# Editing a minibinder against acyl-CoA thioesterase

The target is an acyl-CoA thioesterase, or possibly one domain of it: MSFQVEIPVRFADVDAAGIVYYPRLLHICHQAFEELYQQRGPVPYHQWCQEARLGFPTRRLEADFQAPVQHAGPVTVEVTTSQLGNSSVCFHFVGRQNSLEDDTPRKCFSVCAWKVCVDIDQFEATPIPDDVRAVLQSIEVPS

The starting binder has 63 residues: MVDFLKSMEEALKKNPPEDPKKPFRVKIYGPKPGHKEDIYFDEKEGKWRVKLKIEYTPLPENN

Predicted structure:
């Protein structure tokens, strides 16, 4: 009960040591979030924001960077949710990259992003719409 | 509404971890909906800003 996306690692993403600069990994998590909307949402995320006047700003984020992401194979990002409330939800992103030596996925990072659905014109919390809620429920895991 | 992701990336560049090659945790606190005390106008840049709090903690290797 999760969503997965493969994100390529580009040469421009890596530093002189050959590892991905960690703020780029947070950007990769946001790409996975937008891809969830693209594939399972009612409309793409940007269209949802423009037309429904809603958004999912991050109120708090915790990220553990456990192993470097290298200029090698793609990063597979697994997306789940927990603590789904009236306006809020915790998104979990786990990034894995295959080790070339033994072809075994290595967990490189995990991110918990607490997001709140807001009215973007007033910056006030608002209920998560039912169509979006159903998507979030489809990837929900016990916390 | 401010682009939270780009603002976060800029803030992380200004306050990097001590050793990014070793395991670490970062905590980032953004604005609360309905609360304006974390939002202010930066007159030098003519932009609304949000206070971000960033905290780093080392993590054990092999966790």
């Amino acid at each position: 009960m999760s969503f997965q996306v493969e994100i390529p690692v580009r040469f421009a993403d890596v530093d002189a040591a050959g590892i991905v600069y960690y703020p780029r990994l947070l950007h990769i998590c946001h790409q996975a979030f937008e891809e969830l909307y693209q594939q399972r949402g009612p409309v793409p995320y940007h269209q949802w924001c423009q037309e429904a006047r809603l958004g999912f700003p991050t109120r708090r984020l915790e990220a553990d960077f456990q192993a470097p992401v290298q200029h090698a194979g793609p990063v597979t990002v697994e997306v789940t949710t927990s603590q789904l409330g009236n306006s809020s939800v915790c998104f979990h992103f786990v990034g894995r990259q295959n080790s070339l030596e033994d072809d075994t996925p290595r967990k490189c990072f995990s991110v918990c992003a607490w997001k709140v659905c807001v009215d973007i014109d007033q910056f006030e919390a608002t209920p998560i719409p039912d169509d979006v809620r159903a998507v979030l429920q489809s990837i929900e895991v016990p916390s | 509404m401010v682009d939270f992701l780009k603002s976060m990336e800029e803030a992380l560049k200004k306050n990097p971890p001590e050793d990014p090659k070793k395991p670490f945790r970062v905590k980032i606190y953004g604005p609360k909906p309905g609360h304006k005390e974390d939002i202010y106008f930066d007159e030098k840049e003519g932009k609304w800003r949000v206070k971000l709090k960033i905290e780093y903690t080392p993590l054990p290797e092999n966790n």

All structures and outcomes here come from a structure prediction model, so real binding may differ.

The site centres on an exposed target strand, Arg59 to Phe65, which pairs with the binder's first strand through backbone hydrogen bonds. On one side, the binder's helix lies against a helical stretch of the target from Tyr22 to His30. On the other, a binder loop reaches the target loop around Phe123.

## The helix and the paired strand

M8I, in the binder's helix, leaves the ranking about the same. Met8 packs against target Leu26, whereas the shorter, branched isoleucine only grazes it, suggesting that this contact contributes little. The starting design is retained.

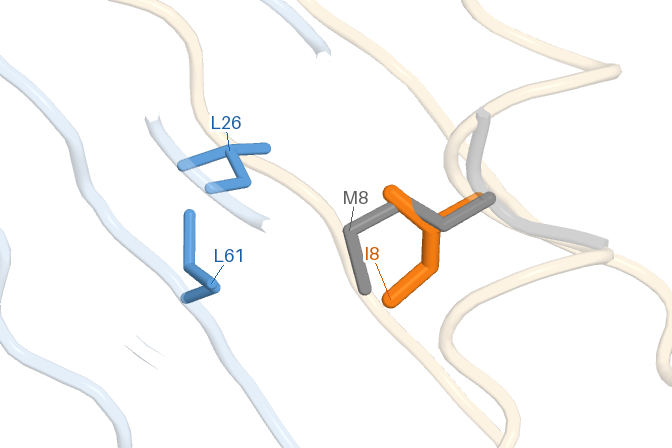
M8I near target Leu26 and Leu61, with the old side chain gray, the new one orange and target residues blue. The close-ups each come from a single predicted structure, whose polar contacts are dashed; the discussion ignores those that don't recur across predictions.

K32G, in the loop after the first strand, is predicted to be neutral and is not kept. Most of the packing against target Arg59 disappears, as does binder Pro31's contact with target Phe123. Removing a positive charge beside an arginine may offset these losses.

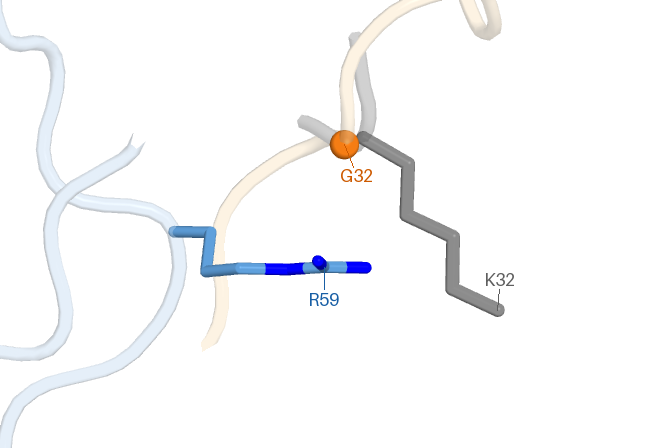
K32G beside target Arg59.

The next design combines L12N in the helix, F24Y in the first strand, and K22R and G34N in loops. It ranks lower and is dropped. Binder positions 12 and 24 stop packing against target Tyr22, although Val26 gains contact with it. Poorer hydrophobic cover for that ring is a plausible cause, but no edit is isolated.

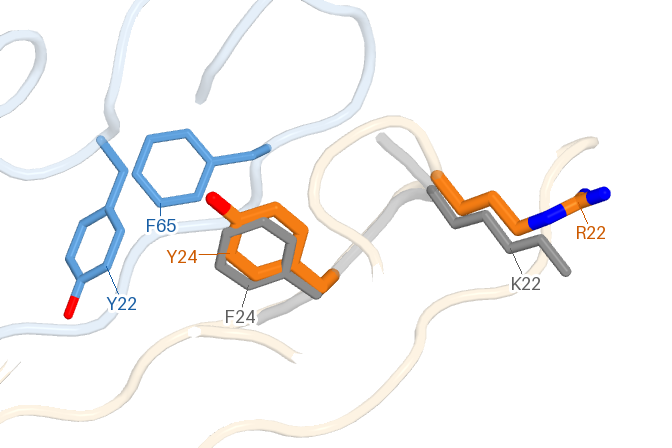
F24Y and K22R with target Tyr22 and Phe65.

L5R and L12I in the helix, with R25N and V26F in the strand, give a far poorer predicted binder. The model cannot place it reliably, so its contacts are unknown. The original leucines lie on the target helix, Arg25 forms a salt bridge with target Asp64, and Val26 sits against target Ala63. Disturbing any of these could contribute.

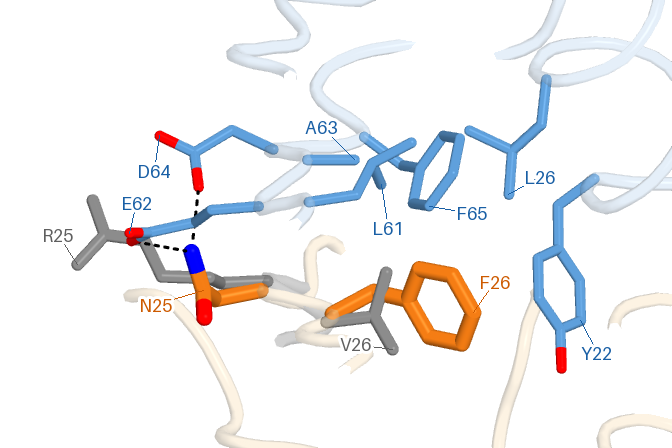
V26F and R25N near target Tyr22, Leu26 and Leu61 to Phe65.

With F24W alone, the modelled interaction gets weaker. Tryptophan keeps phenylalanine's packing against target Tyr22 and Phe65, and the backbone bond to Phe65. However, Tyr22 loses its contact with binder Leu12 and its hydrogen bond with binder Tyr56, so the larger ring may displace its neighbours. The starting sequence is still the best design so far.

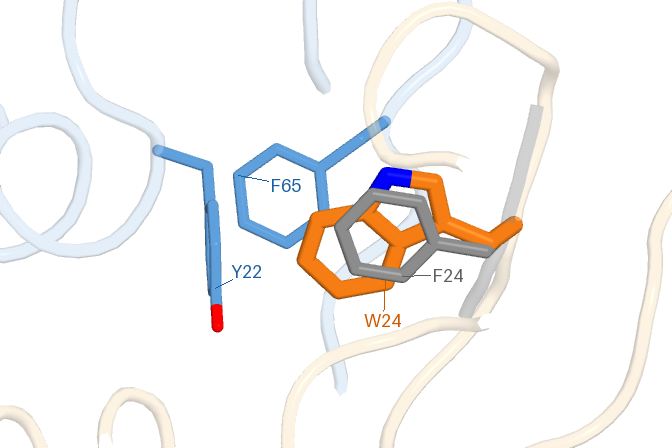
F24W with target Tyr22 and Phe65.

## Around target Phe123 and Arg59

I39A, in the binder's second strand, ranks higher and is carried forward. Alanine still touches target Phe123. Binder Phe4 shifts from target Thr58 to Pro57 and Phe123, while binder Leu5 gains target Leu26. A smaller side chain may let the surrounding residues settle more closely.

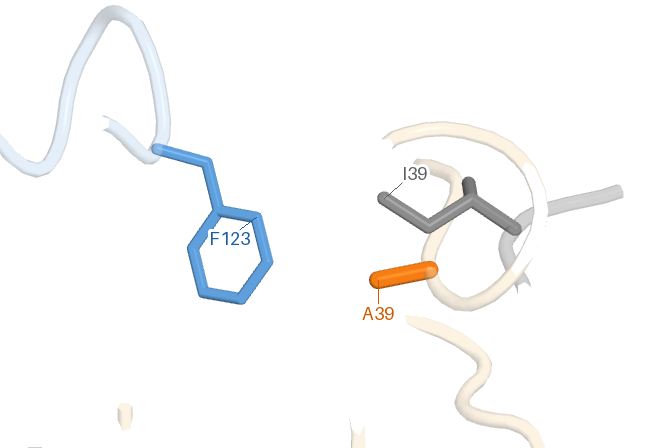
I39A beside target Phe123.

G30L, at the end of the first strand, strengthens the modelled interaction and joins I39A in the best design so far. Glycine offers only a backbone hydrogen bond to target Arg59. Leucine preserves it and adds packing against target Thr58 and Arg59, probably covering unused surface. Binder Lys36 also gains a salt bridge with target Glu124, though Met8 and Pro31 lose some packing.

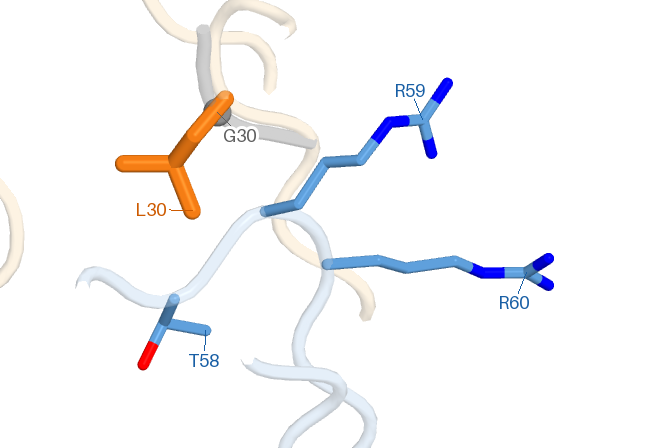
G30L with target Thr58, Arg59 and Arg60.

## Along the target's exposed strand

R25H, V26D and I28S in the first strand, together with the loop edit L59I, rank far lower and are discarded. No dependable bound arrangement emerges. Binder Val26 and Ile28 normally pack against target Ala63 and Leu61, and burying charged or polar groups there is probably costly. The arginine that pairs with target Asp64 is also gone, so the causes cannot be separated.

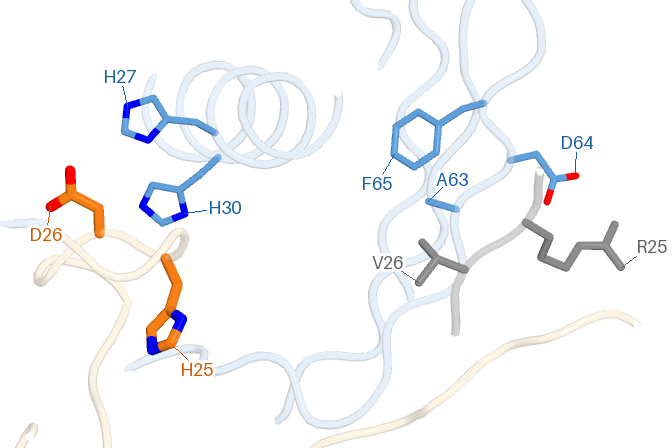
V26D and R25H laid onto the earlier design's pose, near target His27, His30 and Ala63 to Phe65.

Combining I28F and L30G in the strand with G34P and K36P in the following loop makes the modelled interaction much weaker. Phe28 still contacts target Leu61, but Gly30 gives up the leucine's packing. Proline has no backbone NH, which may explain why position 34 loses its hydrogen bond to target Phe123. Pro36 also loses lysine's bonds to target Glu124 and the Gln122 backbone. None of these edits is kept.

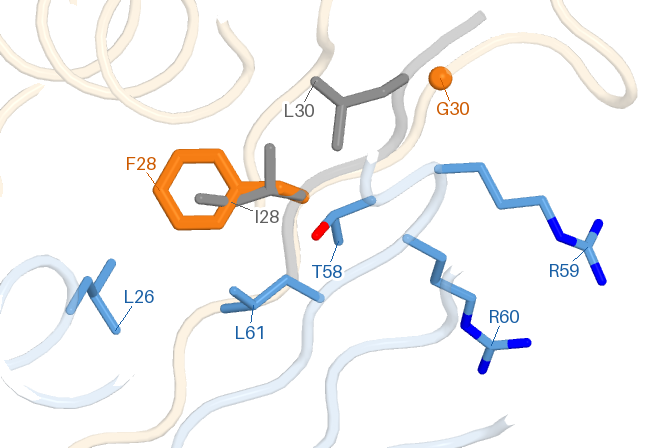
I28F and L30G with target Leu26 and Thr58 to Leu61.

R25Y, in the first strand, is predicted to be deleterious. Tyrosine packs along target Glu62, Ala63 and Asp64 and hydrogen bonds to Glu62, but the salt bridge to Asp64 is lost. This acidic patch seems to value a positive charge over broader contact, and Arg25 stays.

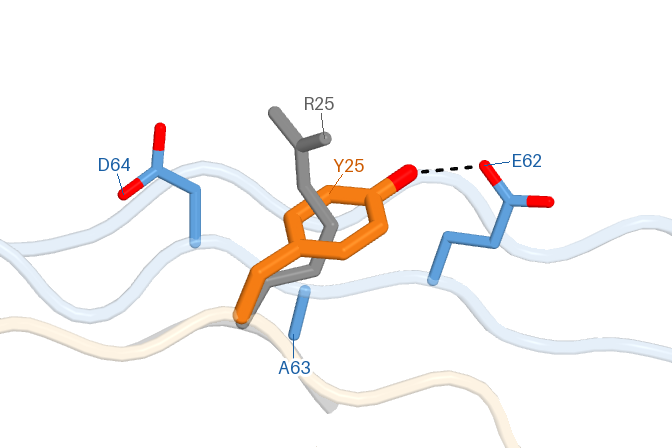
R25Y with target Glu62, Ala63 and Asp64.

## Around target Tyr22 and Arg60

S7A in the helix, P17A and K21A in the following loop, and R49V in the third strand together make a better predicted binder. All are carried forward. Only position 17 touches the target steadily: alanine keeps proline's packing against target Tyr22 and adds a hydrogen bond to it from the backbone. Binder Tyr56 also gains packing against Tyr22, and binder Lys13 against target Pro23. Replacing proline may help the loop fit, but the other edits could act through the binder's fold.

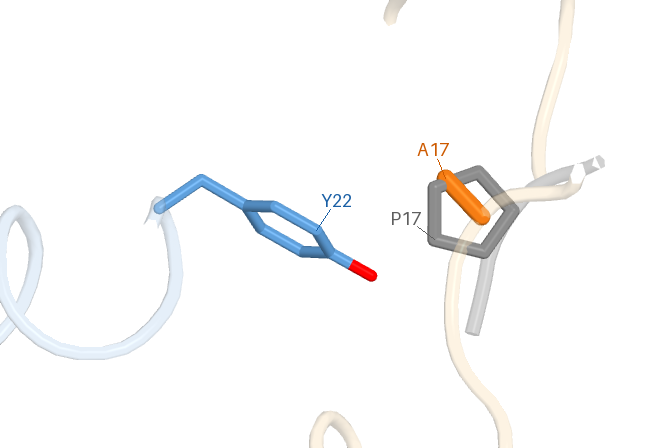
P17A beside target Tyr22.

Y29Q, in the first strand, makes no real difference to the ranking and is not adopted. Tyrosine rests against target Arg60, while glutamine only brushes Arg59 and Arg60. The aromatic contact appears dispensable.

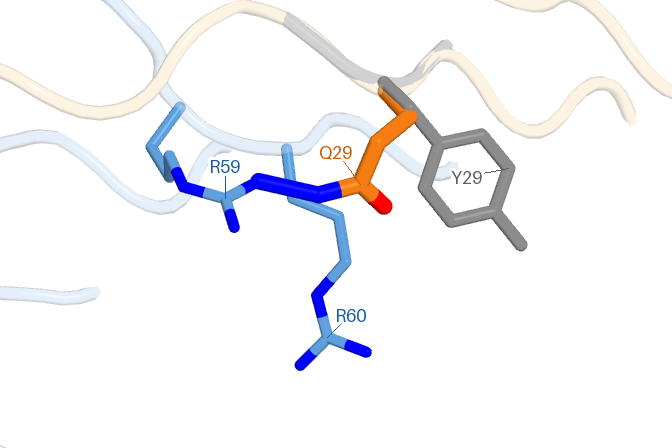
Y29Q with target Arg59 and Arg60.

## Facing target Arg24 and His27

E9W, in the binder's helix, ranks lower. In the best design so far, Glu9 makes only glancing contact with target Pro23, Arg24, Leu26 and His27. Tryptophan packs against Pro23 and Arg24, but binder Leu5 and Leu12 lose target Leu26, and Met8 loses target Leu61. Its bulk may shift the helix, and losing a negative charge near Arg24 may also matter.

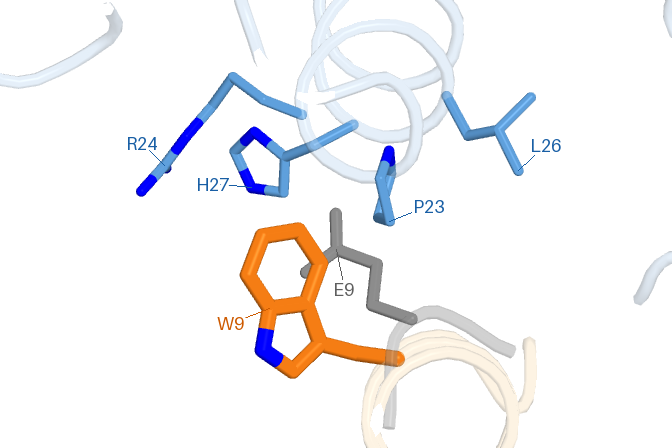
E9W with target Pro23, Arg24, Leu26 and His27.

E9K, at the same position, is predicted to be strongly deleterious. Lysine just reaches target His27, while binder Val2 loses target Ile120 and binder Asp3 loses its hydrogen bond and packing with target His30. The direct contacts explain little. A preference for negative charge near target Arg24 would fit both edits, with reversal costing more than removal. Glu9 remains.

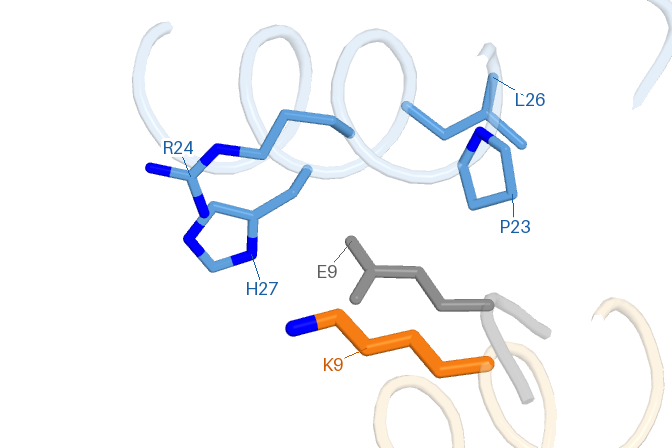
E9K with target Pro23, Arg24, Leu26 and His27.

## The strand and its flanking surfaces

A design carrying L5F in the helix, K27Y and I28P in the strand, and G34T in the loop ranks far lower and is set aside. Its position on the target is uncertain. Ile28 normally shares backbone hydrogen bonding with target Leu61, and proline suits such pairing poorly. That makes I28P a likely contributor, though it is not tested alone.

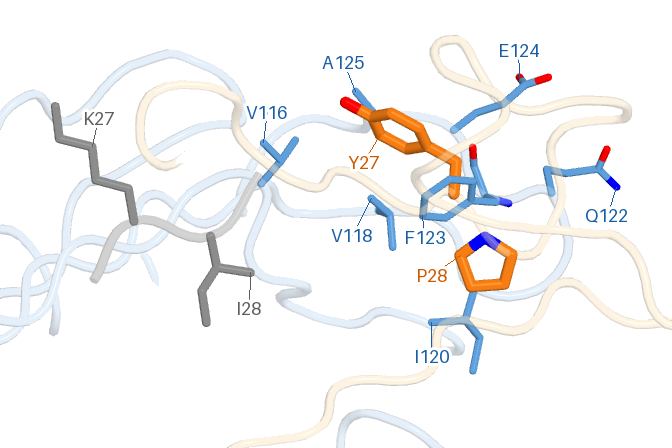
I28P and K27Y laid onto the earlier design's pose, with target Val116, Val118, Ile120 and Gln122 to Ala125.

With K13V in the helix, L30M in the strand, and P16K and K32R in loops, the modelled interaction weakens sharply. Met30 retains leucine's contacts, and Arg32, like lysine, puts a positive charge near target Arg59. The visible losses lie elsewhere: position 13 leaves target Pro23, binder Met8 leaves target Leu61, and target Tyr22 loses its hydrogen bond with binder Ala17 and its packing with Pro20. This hints at a disturbed helix and adjoining loop. The edits are dropped.

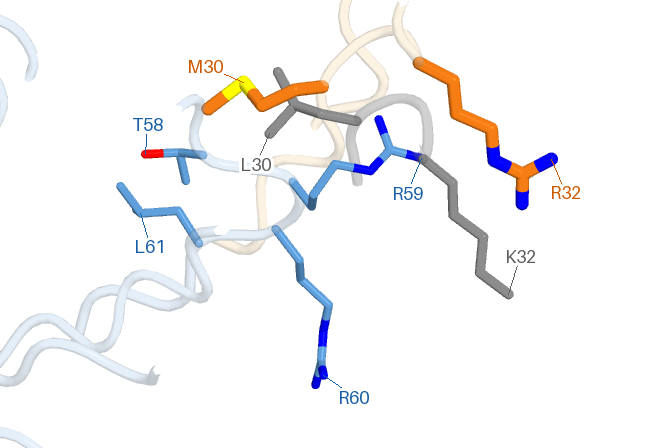
L30M and K32R with target Thr58 to Leu61.

A39V, in the second strand, ranks about level with the best design so far, so alanine stays. Either side chain packs against target Phe123. There seems to be room for valine, although the larger isoleucine fares worse than alanine in an earlier design.

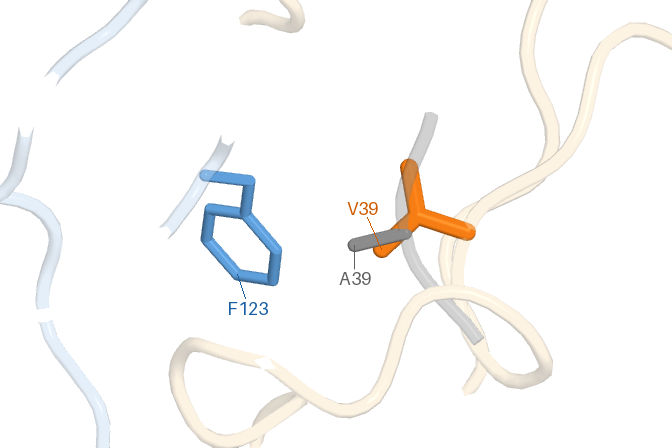
A39V beside target Phe123.

L5M and K13N in the helix, P23L in a loop and W48L in the third strand produce a much poorer predicted binder and are not kept. Met5 loses leucine's contact with target His27, and Asn13 only skims target Pro23. Leu48 lacks tryptophan's packing against target Phe123, and binder Lys36 loses its salt bridge with target Glu124. Losses on both flanks may add up, but their shares are unknown.

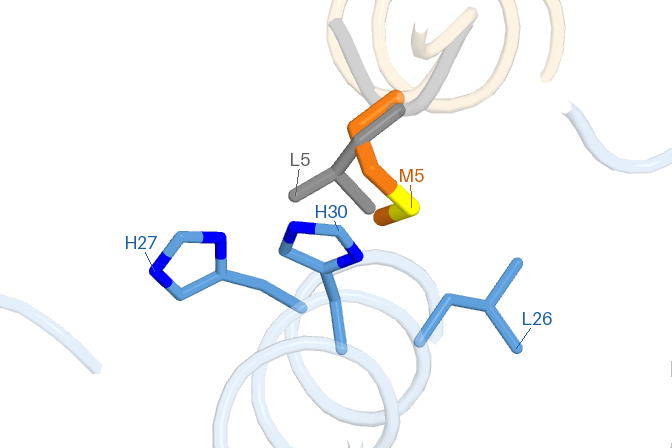
L5M with target Leu26, His27 and His30.

## The whole interface

The best design overall carries S7A, P17A, K21A, G30L, I39A and R49V. It ranks far above the start, and its interface is predicted with confidence.

Its sequence is: MVDFLKAMEEALKKNPAEDPAKPFRVKIYLPKPGHKEDAYFDEKEGKWVVKLKIEYTPLPENN

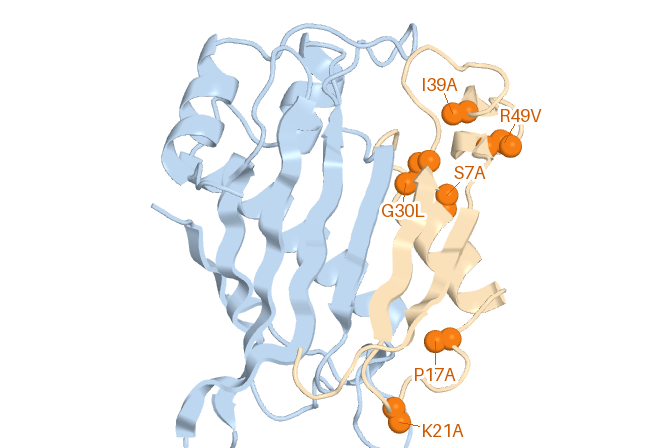
The final complex, with the target pale blue, the binder pale orange and side chains that differ from the start as orange spheres.

The predictions favor a binder strand that pairs with target Arg59 to Phe65. Single edits support phenylalanine at binder position 24 beside target Tyr22, arginine at 25 opposite target Asp64, and leucine at 30 against target Thr58 and Arg59. On the flanks, they support glutamate at binder position 9 and a small nonpolar residue, alanine or valine, at 39.

Combined edits give less certain support for hydrophobic residues at binder positions 5, 12, 26 and 28, and for Ala17 beside target Tyr22. The same holds for binder Gly34, Lys36 and Trp48 around the target's Phe123 loop. Binder positions 8, 29 and 32 tolerate the single edits tried.

The predictions argue against tryptophan at 9 or 24, a positive charge at 9, and trading away the salt bridge at 25. They also suggest avoiding polar side chains at 26 and 28, and proline wherever the binder's backbone hydrogen bonds to the target.